A helical minibinder against oncoprotein-induced transcript 3 protein

The target was oncoprotein-induced transcript 3 protein from Acroporidae, possibly a single domain of it: MEDFELTAFPKALLFMQVAVHLHAISTDPECNTYIVNRETDRSVMFLTDGSSDLKCDSTLAAGWYRFNSTAGSKMPTTCIRKNRCHTHASGWLNGAHPSPQEGIVNRIVCFNWNSNCCNWQTSIRVRNCGLFYVYYLTKPSPCYLRYCVTH

The starting design was a minibinder of 69 residues: QESEDEDIEEEFNKLFNRYMDLAMKVEKNGGKDGKDKKEPEELKAELEKAMKKKDKQYKKKKKKKKKKQ

The predicted pose of the binder on its target:
């Protein structure tokens, strides 16, 4: 066993431990601190009938969200028809929700338009907090895109 | 007049698709000079006109429902 490798290994481990500590200290637990979204018109059942009063997520503040309304408590995981969720391009989660043990996972949200279930997309993060999901959402841009909610 | 409604919907969809394509490119590139393409502001203005036509038809449909009750 080389003395140089033993010396380098402890230093590399120390840097990894410090990096882990700084990350843990700088973040709040997303299962205890989140923005509650109660917008019932995010429902996959909400038909978008016109264009002048539609909603979109182009001004959505980045952060951890929990959906908790009569629209439901989670993002749909199958393609949603266009003109739903009070917008034109309906946003759905292209992948399974994680188990509680998987921690934070990366996922793609697809937005359906032009007979293409993933005509546009965003990258988000998801965590299973046991009794509910939380989503790290970022704004899709431009307007006319919106994250949908279902039961 | 139902064919006029379908024409308005088709015009909206075409303008919407063109506008979204341009808007996404502007987000990525910070602008594009297209000599053989419409100016972004003019295309948005045309889209807004098409949106108003669709909204006017929606309001007519709501009025008909209200009168029936």
């Amino acid at each position: 066993m080389e003395d140089f490798e033993l010396t380098a290994f402890p230093k590399a481990l120390l840097f990894m431990q410090v990096a882990v500590h700084l990350h843990a200290i700088s973040t709040d637990p997303e299962c205890n601190t989140y923005i509650v979204n109660r917008e019932t018109d995010r429902s996959v059942m909400f038909l978008t009938d016109g264009s002048s009063d539609l909603k979109c997520d182009s001004t959505l503040a980045a952060g951890w969200y929990r959906f908790n309304s009569t629209a439901g408590s989670k993002m749909p995981t199958t393609c949603i028809r266009k003109n739903r969720c009070h917008t034109h391009a309906s946003g759905w989660l292209n992948g399974a929700h994680p188990s509680p043990q998987e921690g934070i996972v990366n996922r793609i949200v697809c937005f359906n338009w032009n007979s293409n279930c993933c005509n546009w997309q965003t990258s988000i993060r998801v965590r299973n907090c046991g009794l509910f999901y939380v989503y790290y959402l970022t704004k899709p841009s431009p307007c006319y895109l919106r994250y949908c909610v279902t039961h | 007049q139902e064919s006029e409604d379908e024409d308005i919907e088709e015009e909206f969809n075409k303008l919407f698709n063109r506008y979204m394509d341009l808007a996404m490119k502007v987000e990525k590139n910070g602008g594009k000079d297209g000599k053989d393409k419409k100016e972004p502001e003019e295309l948005k203005a045309e889209l807004e006109k098409a949106m108003k036509k669709k909204d006017k038809q929606y309001k007519k449909k709501k009025k008909k429902k209200k009168k029936k009750q």

Let us begin with the site. On the target, strands supplied Ala89, Asn119, Trp120 and Leu145, while loops supplied Asp49, Gly50, Ser51, Leu54, Lys82, His88, Trp113, Asn114 and the stretch from Ser141 to Tyr144. The binder's first helix lay across the aromatic residues and Pro142, and its second reached Tyr144 and the loop around Ser51.

Every structure and outcome here was computed, with the predicted interface as the basis for judgment, and nothing was measured. Each variant was built on the best design so far, which I will call the baseline, and compared with it.

Variant 1. We start with Asn13→Asp and Met20→Val in the first helix. Asn13 only grazed the target's Trp113, while Met20 rested on its Trp120 and Pro142. Looking at this pair, the predicted binding verdict was strongly favorable, and it became the baseline. Asp13 formed a salt bridge with the target's Lys82, packed against Trp113 and made a backbone hydrogen bond with it. Val20 kept methionine's partners and added Leu145. The binder's Asn17 also shifted, trading its hydrogen bond with Trp113 for one with the target's Asn119 and settling against both tryptophans. A complementary charge and a compact hydrophobic side chain could each have helped, and their shares cannot be separated.

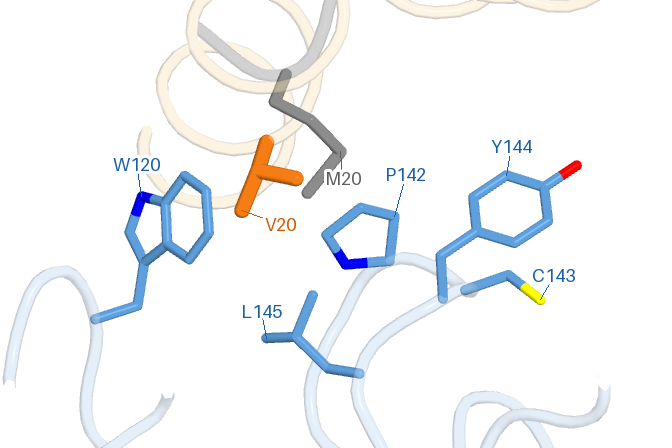
Met20→Val beside Trp120, Pro142 and Leu145, with the old side chain gray, the new one orange and the target's residues blue. The close-ups each come from a single predicted structure, whose polar contacts are dashed; the text goes by what most predictions agree on, which may be fewer bonds.

Variant 2. Next came Phe16→Thr. The phenylalanine sat among the target's His88, Ala89, Trp113, Trp120 and Tyr144. When threonine was introduced, the complex was predicted to be far weaker, and the baseline stayed. No reliable binding arrangement emerged. A short, polar side chain probably could not fill this largely aromatic pocket.

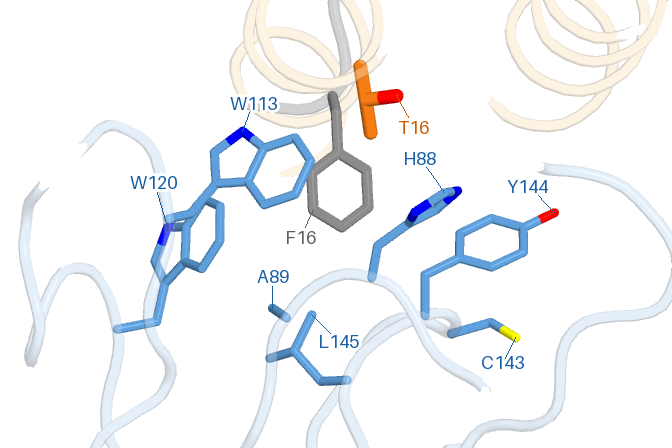
Phe16→Thr laid onto the baseline's pose, among the target's His88, Ala89, Trp113, Trp120 and Tyr144.

Variant 3. Asp21→Asn changed a residue that was hydrogen-bonded to the target's Trp120. The computed verdict on this variant was an equivalent binder, so Asp21 remained. Asparagine preserved the bond. Either side chain can offer an oxygen to an indole NH, which suggests that the negative charge was dispensable here.

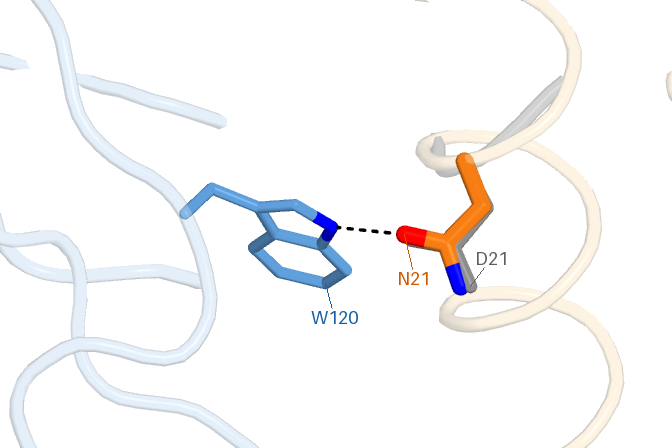
Asp21→Asn next to the target's Trp120.

Variant 4. Here Asn17→Gln was combined with Met24→Gln. Asn17 had hydrogen-bonded to the target's Asn114 and Asn119 and leaned on Trp113 and Trp120. Met24 had lain against Trp120, Ser141 and Pro142. For these mutations, the binding prediction was favorable, and both entered the baseline. Gln17 retained the hydrogen bonds and the Trp120 contact, though it left Trp113. Gln24 exchanged methionine's packing for a hydrogen bond to the backbone of Ser141. Long amides may suit these polar borders of the site, although neither mutation was tested alone.

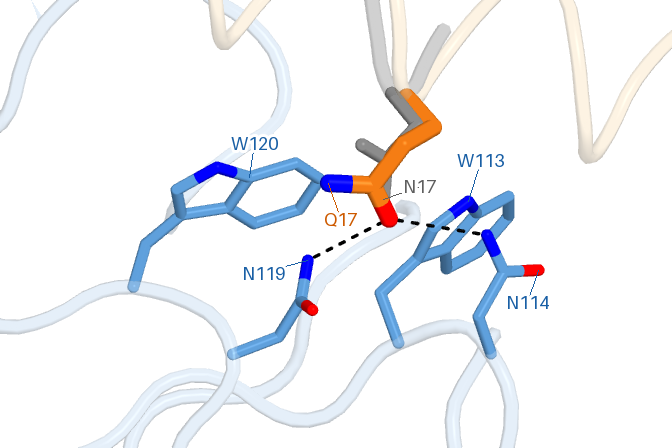
Asn17→Gln with the target's Trp113, Asn114, Asn119 and Trp120.

Variant 5. Now consider Asp13→Trp with Gln17→Glu. Asp13 engaged the target's Lys82 and Trp113, and Gln17 its Asn114, Asn119 and Trp120. With both mutations in place, the modelled complex was much weaker, and neither was kept. The binder could no longer be placed with confidence. Tryptophan is bulky and cannot form a salt bridge, while glutamate lacks the amide's ability to donate hydrogen bonds. Either change, or both, might have been responsible.

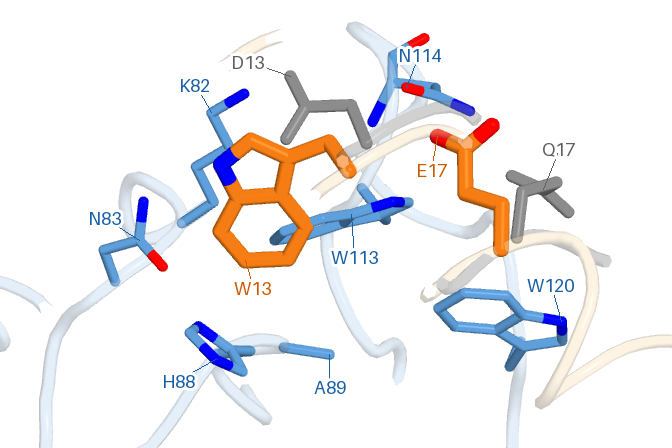
Asp13→Trp and Gln17→Glu overlaid on the baseline's pose, near the target's Lys82, Trp113, Asn114 and Trp120.

Variant 6. In the second helix, Leu47→Tyr replaced a residue that just brushed the target's Tyr144. The prediction for this variant was an impaired binder, so leucine stayed. Tyr47 did pack against Tyr144, but the binder's Asp55 lost its packing on the target's Ser51. Perhaps the larger ring nudged the helix, though the contacts do not settle the cause. Closer contact at one spot did not ensure a better interface.

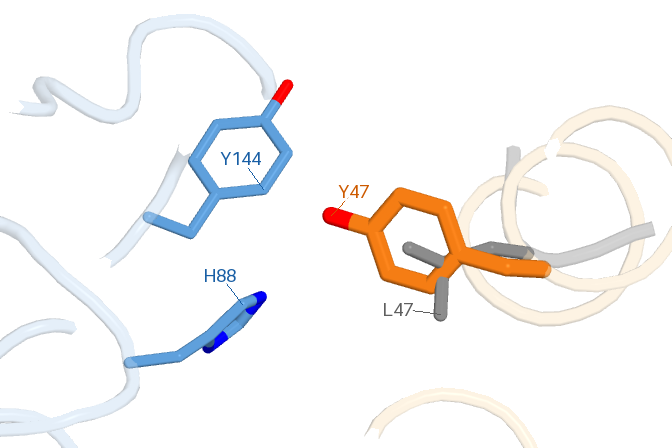
Leu47→Tyr near the target's His88 and Tyr144.

Variant 7. Tyr19→Ile and Tyr58→Ile changed a tyrosine in each helix. Tyr19 lay on the target's Pro142, while Tyr58 both packed against and hydrogen-bonded to its Asp49. Looking at the two together, the expected effect on binding was strongly unfavorable, and the baseline held. There was no dependable model of the complex. Aromatic rings stack well on proline, and isoleucine offers neither a flat face nor a hydroxyl, but this variant alone could not say which tyrosine mattered.

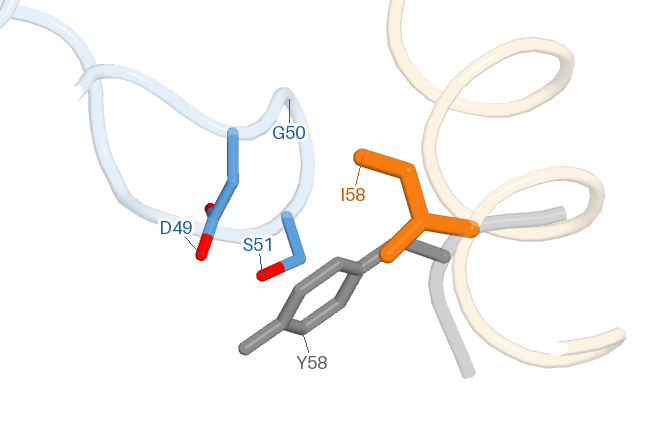
Tyr58→Ile superimposed on the baseline's pose, beside the target's Asp49, Gly50 and Ser51.

Variant 8. Tyr58→Ile appeared again, this time with Met51→Arg. Met51 had rested on the target's Tyr144, and Tyr58 on Asp49. When these were introduced, the predicted complex was essentially no different, and they were not adopted. Arg51 made only glancing contact with the target's Leu54, His88 and Tyr144, and Ile58 scarcely reached Asp49. Elsewhere in the binder, Glu48 gained a hydrogen bond to Tyr144, and Asp55 stopped packing on Ser51. Since Ile58 was tolerated here, suspicion for the previous result fell on Tyr19→Ile.

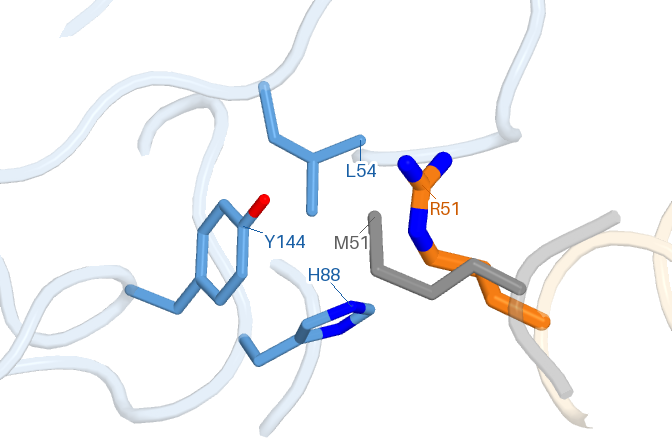
Met51→Arg among the target's Leu54, His88 and Tyr144.

Variant 9. Met51→His was then paired with Tyr58→Ile, altering the same contacts with the target's Tyr144 and Asp49. The computed verdict was an equivalent binder, leaving the baseline unchanged. His51 nestled against the target's Leu54, His88 and Tyr144 and hydrogen-bonded to His88. Ile58 skimmed Asp49 and Gly50, and the binder's Glu48 again bonded to Tyr144. Arginine and histidine fared alike despite quite different contacts, so this region seemed permissive, although gains may have offset losses.

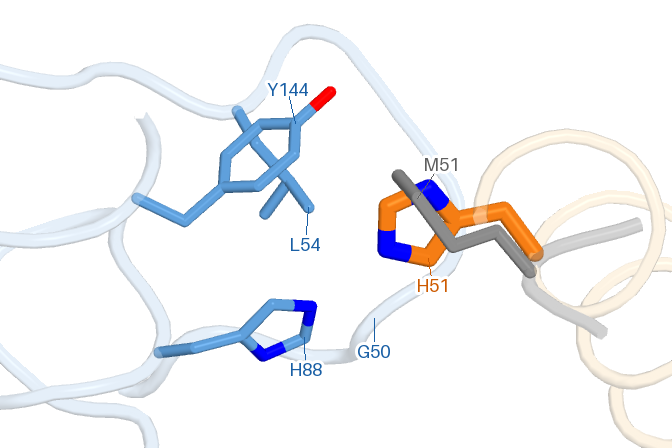
Met51→His with the target's Gly50, Leu54, His88 and Tyr144.

Variant 10. Back in the first helix, Phe12→Val accompanied Phe16→Met. Phe12 covered the target's His88 and Trp113, and Phe16 occupied the aromatic pocket beside it. For this pair, the predicted binding verdict was neutral, and the baseline kept its phenylalanines. Val12 had no lasting contact with the target, while Met16 still reached His88, Trp113 and Tyr144. The binder's Tyr19 picked up Tyr144, and its Asp55 lost packing on Ser51. Set beside the threonine result, this suggested that position 16 needed hydrophobic bulk, with a ring being optional.

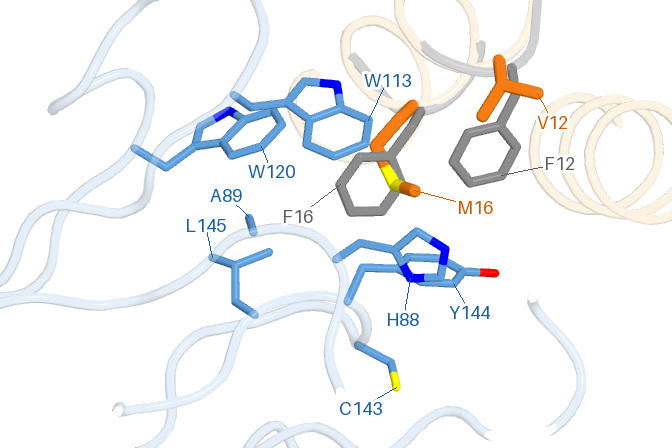
Phe16→Met and Phe12→Val near the target's His88, Trp113, Trp120 and Tyr144.

Variant 11. The next mutations were Val20→Phe and Glu27→Ile. Val20 fitted against the target's Trp120, Pro142 and Leu145, and Glu27 hydrogen-bonded to its Ser141. Once they were introduced, the complex was predicted to be far weaker, and both were dropped. No trustworthy pose was found. A rigid ring may have overfilled a space that had accepted valine and flexible methionine, but isoleucine also removed a hydrogen-bonding group, so the blame remained uncertain.

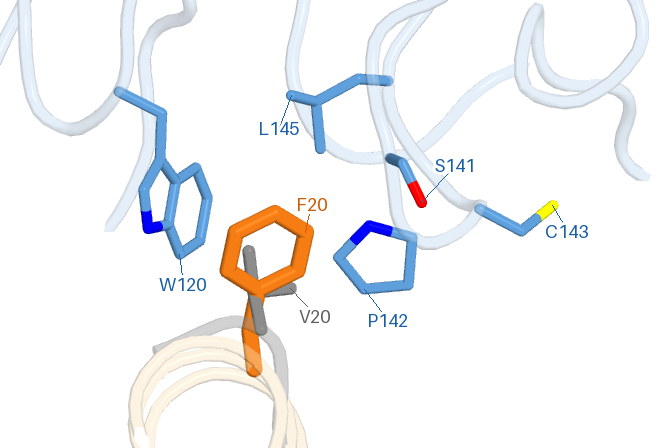
Val20→Phe beside the target's Trp120, Ser141, Pro142 and Leu145.

Variant 12. Pro40→Phe altered a residue in the second helix that had no persistent contact with the target. The prediction for this variant was an improved binder, and it became the baseline. Phe40 made no persistent contact either, and the binder's Asp55 lost its packing on the target's Ser51, so the contacts did not explain the gain. Replacing proline might have changed the helix or the binder's internal packing, but that is conjecture.

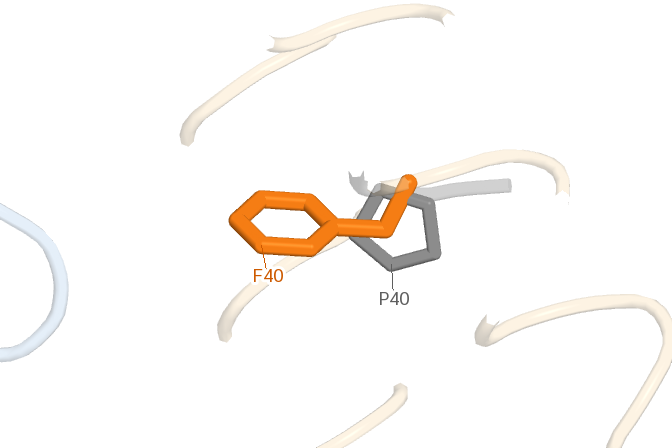
Pro40→Phe, with no target residue close enough to be drawn.

Variant 13. Lys14→Asp reversed a charge in the first helix, at a position with no regular partner on the target. Looking at this mutation, the modelled effect on binding was neutral, and lysine was retained. Asp14 also stayed clear of the target, while the binder's distant Asp55 gained a hydrogen bond to the backbone of the target's Ser52. Charge probably mattered little because this side chain lay outside the interface.

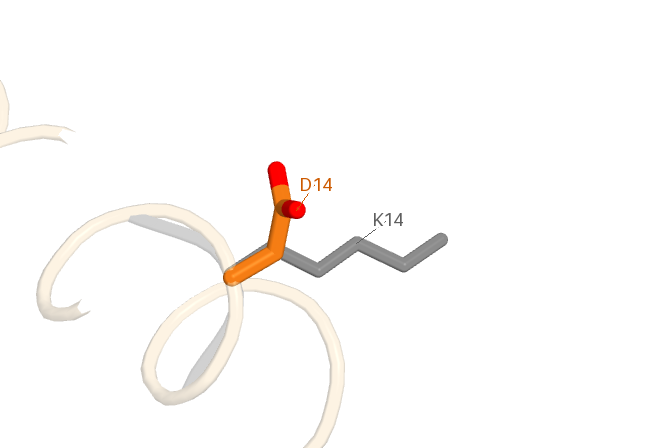
Lys14→Asp, with no target residue within drawing range.

Variant 14. Phe12→Asn came with Phe16→Tyr. Both phenylalanines touched the target's His88 and Trp113, and Phe16 also met Ala89, Trp120 and Tyr144. With these substitutions, the computed complex was much weaker, and the baseline stood. The binder had no convincing placement. Valine and methionine had been tolerated at these positions, so added polarity was a plausible cause. Burying a hydroxyl or amide without a partner is costly, though we cannot tell which mutation did the damage.

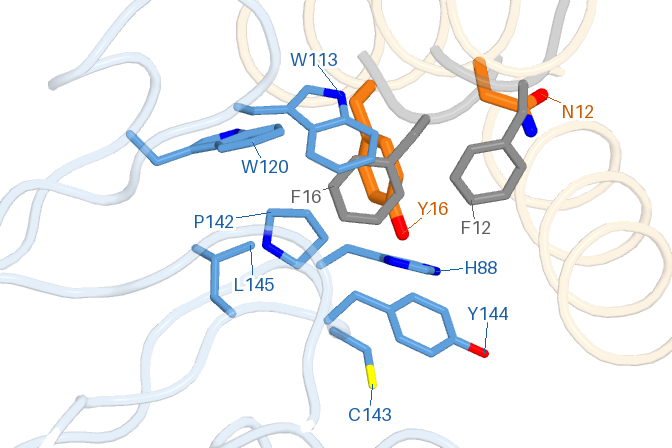
Phe16→Tyr and Phe12→Asn near the target's His88, Trp113, Trp120 and Tyr144.

Variant 15. Asp13→Lys was combined with Asp21→Asn. Asp13 paired with the target's Lys82 and touched Trp113, while Asp21 bonded to Trp120. The predicted verdict was a severely impaired binder, and both aspartates stayed. The modelling gave no credible pose. Because Asp21→Asn had been neutral by itself in an earlier baseline, Lys13 was the likely cause. It would have replaced attraction to Lys82 with repulsion.

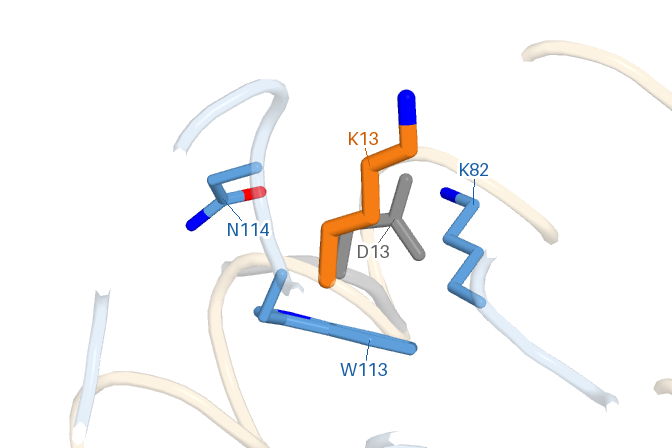
Asp13→Lys laid onto the baseline's pose, beside the target's Lys82, Trp113 and Asn114.

Variant 16. Ala23→Gly removed a methyl group that sat against the target's Pro142. For this mutation, the expected binding verdict was neutral, and alanine was kept. Gly23 hardly met Pro142, but the binder's Phe40 now packed against that proline, which may have made up for the loss.

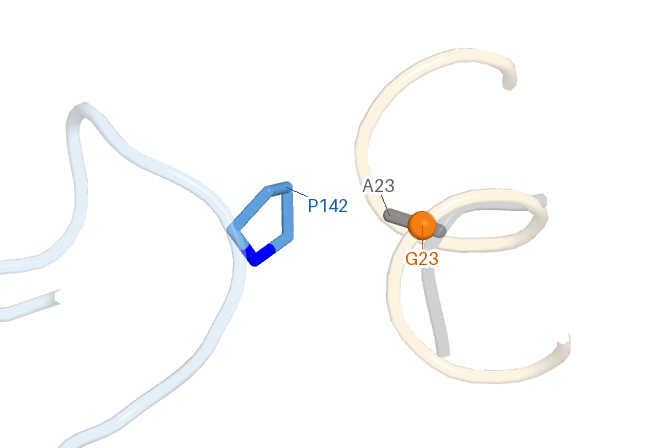
Ala23→Gly next to the target's Pro142.

The best design overall was variant 12, carrying Asn13→Asp, Asn17→Gln, Met20→Val, Met24→Gln and Pro40→Phe. Its interface was modelled with confidence, and it was predicted to bind far better than the starting design.

Its sequence was: QESEDEDIEEEFDKLFQRYVDLAQKVEKNGGKDGKDKKEFEELKAELEKAMKKKDKQYKKKKKKKKKKQ

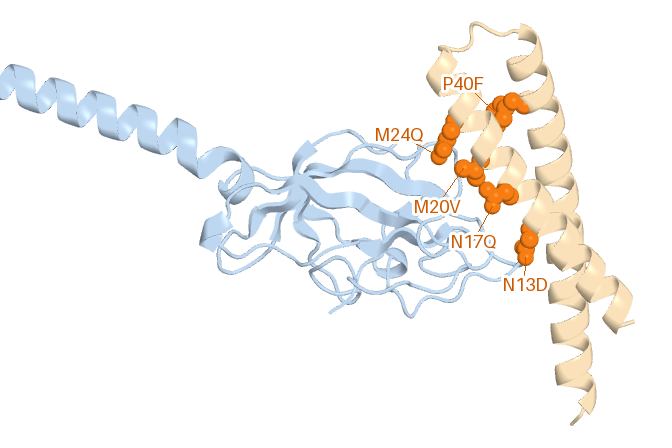
The whole final complex, with the target pale blue, the binder pale orange and the side chains that differ from the start as orange spheres.

So what did this target want from a binder? The predictions favored a first helix with a hydrophobic center. That meant a large nonpolar side chain at binder position 16, phenylalanine or methionine, in the pocket around the target's His88, Trp113 and Tyr144. It also meant a compact valine at 20 against Trp120, Pro142 and Leu145, and probably an aromatic ring at 19 over Pro142.

Around that center, they favored matched polar groups: aspartate at binder position 13 facing the target's Lys82, glutamine at 17 for Asn114 and Asn119, and glutamine at 24 for the Ser141 backbone. Aspartate or asparagine served at 21. Positions 14, 23, 51 and 58 tolerated the changes tried, and phenylalanine was preferred to proline at 40 for reasons that remained unclear.

The predictions argued against threonine at 16, tyrosine at 47 and, very likely, a positive charge at 13. On the less certain evidence of paired mutations, they also discouraged polar groups at 12 and 16, tryptophan at 13 with glutamate at 17, and phenylalanine at 20 with isoleucine at 27.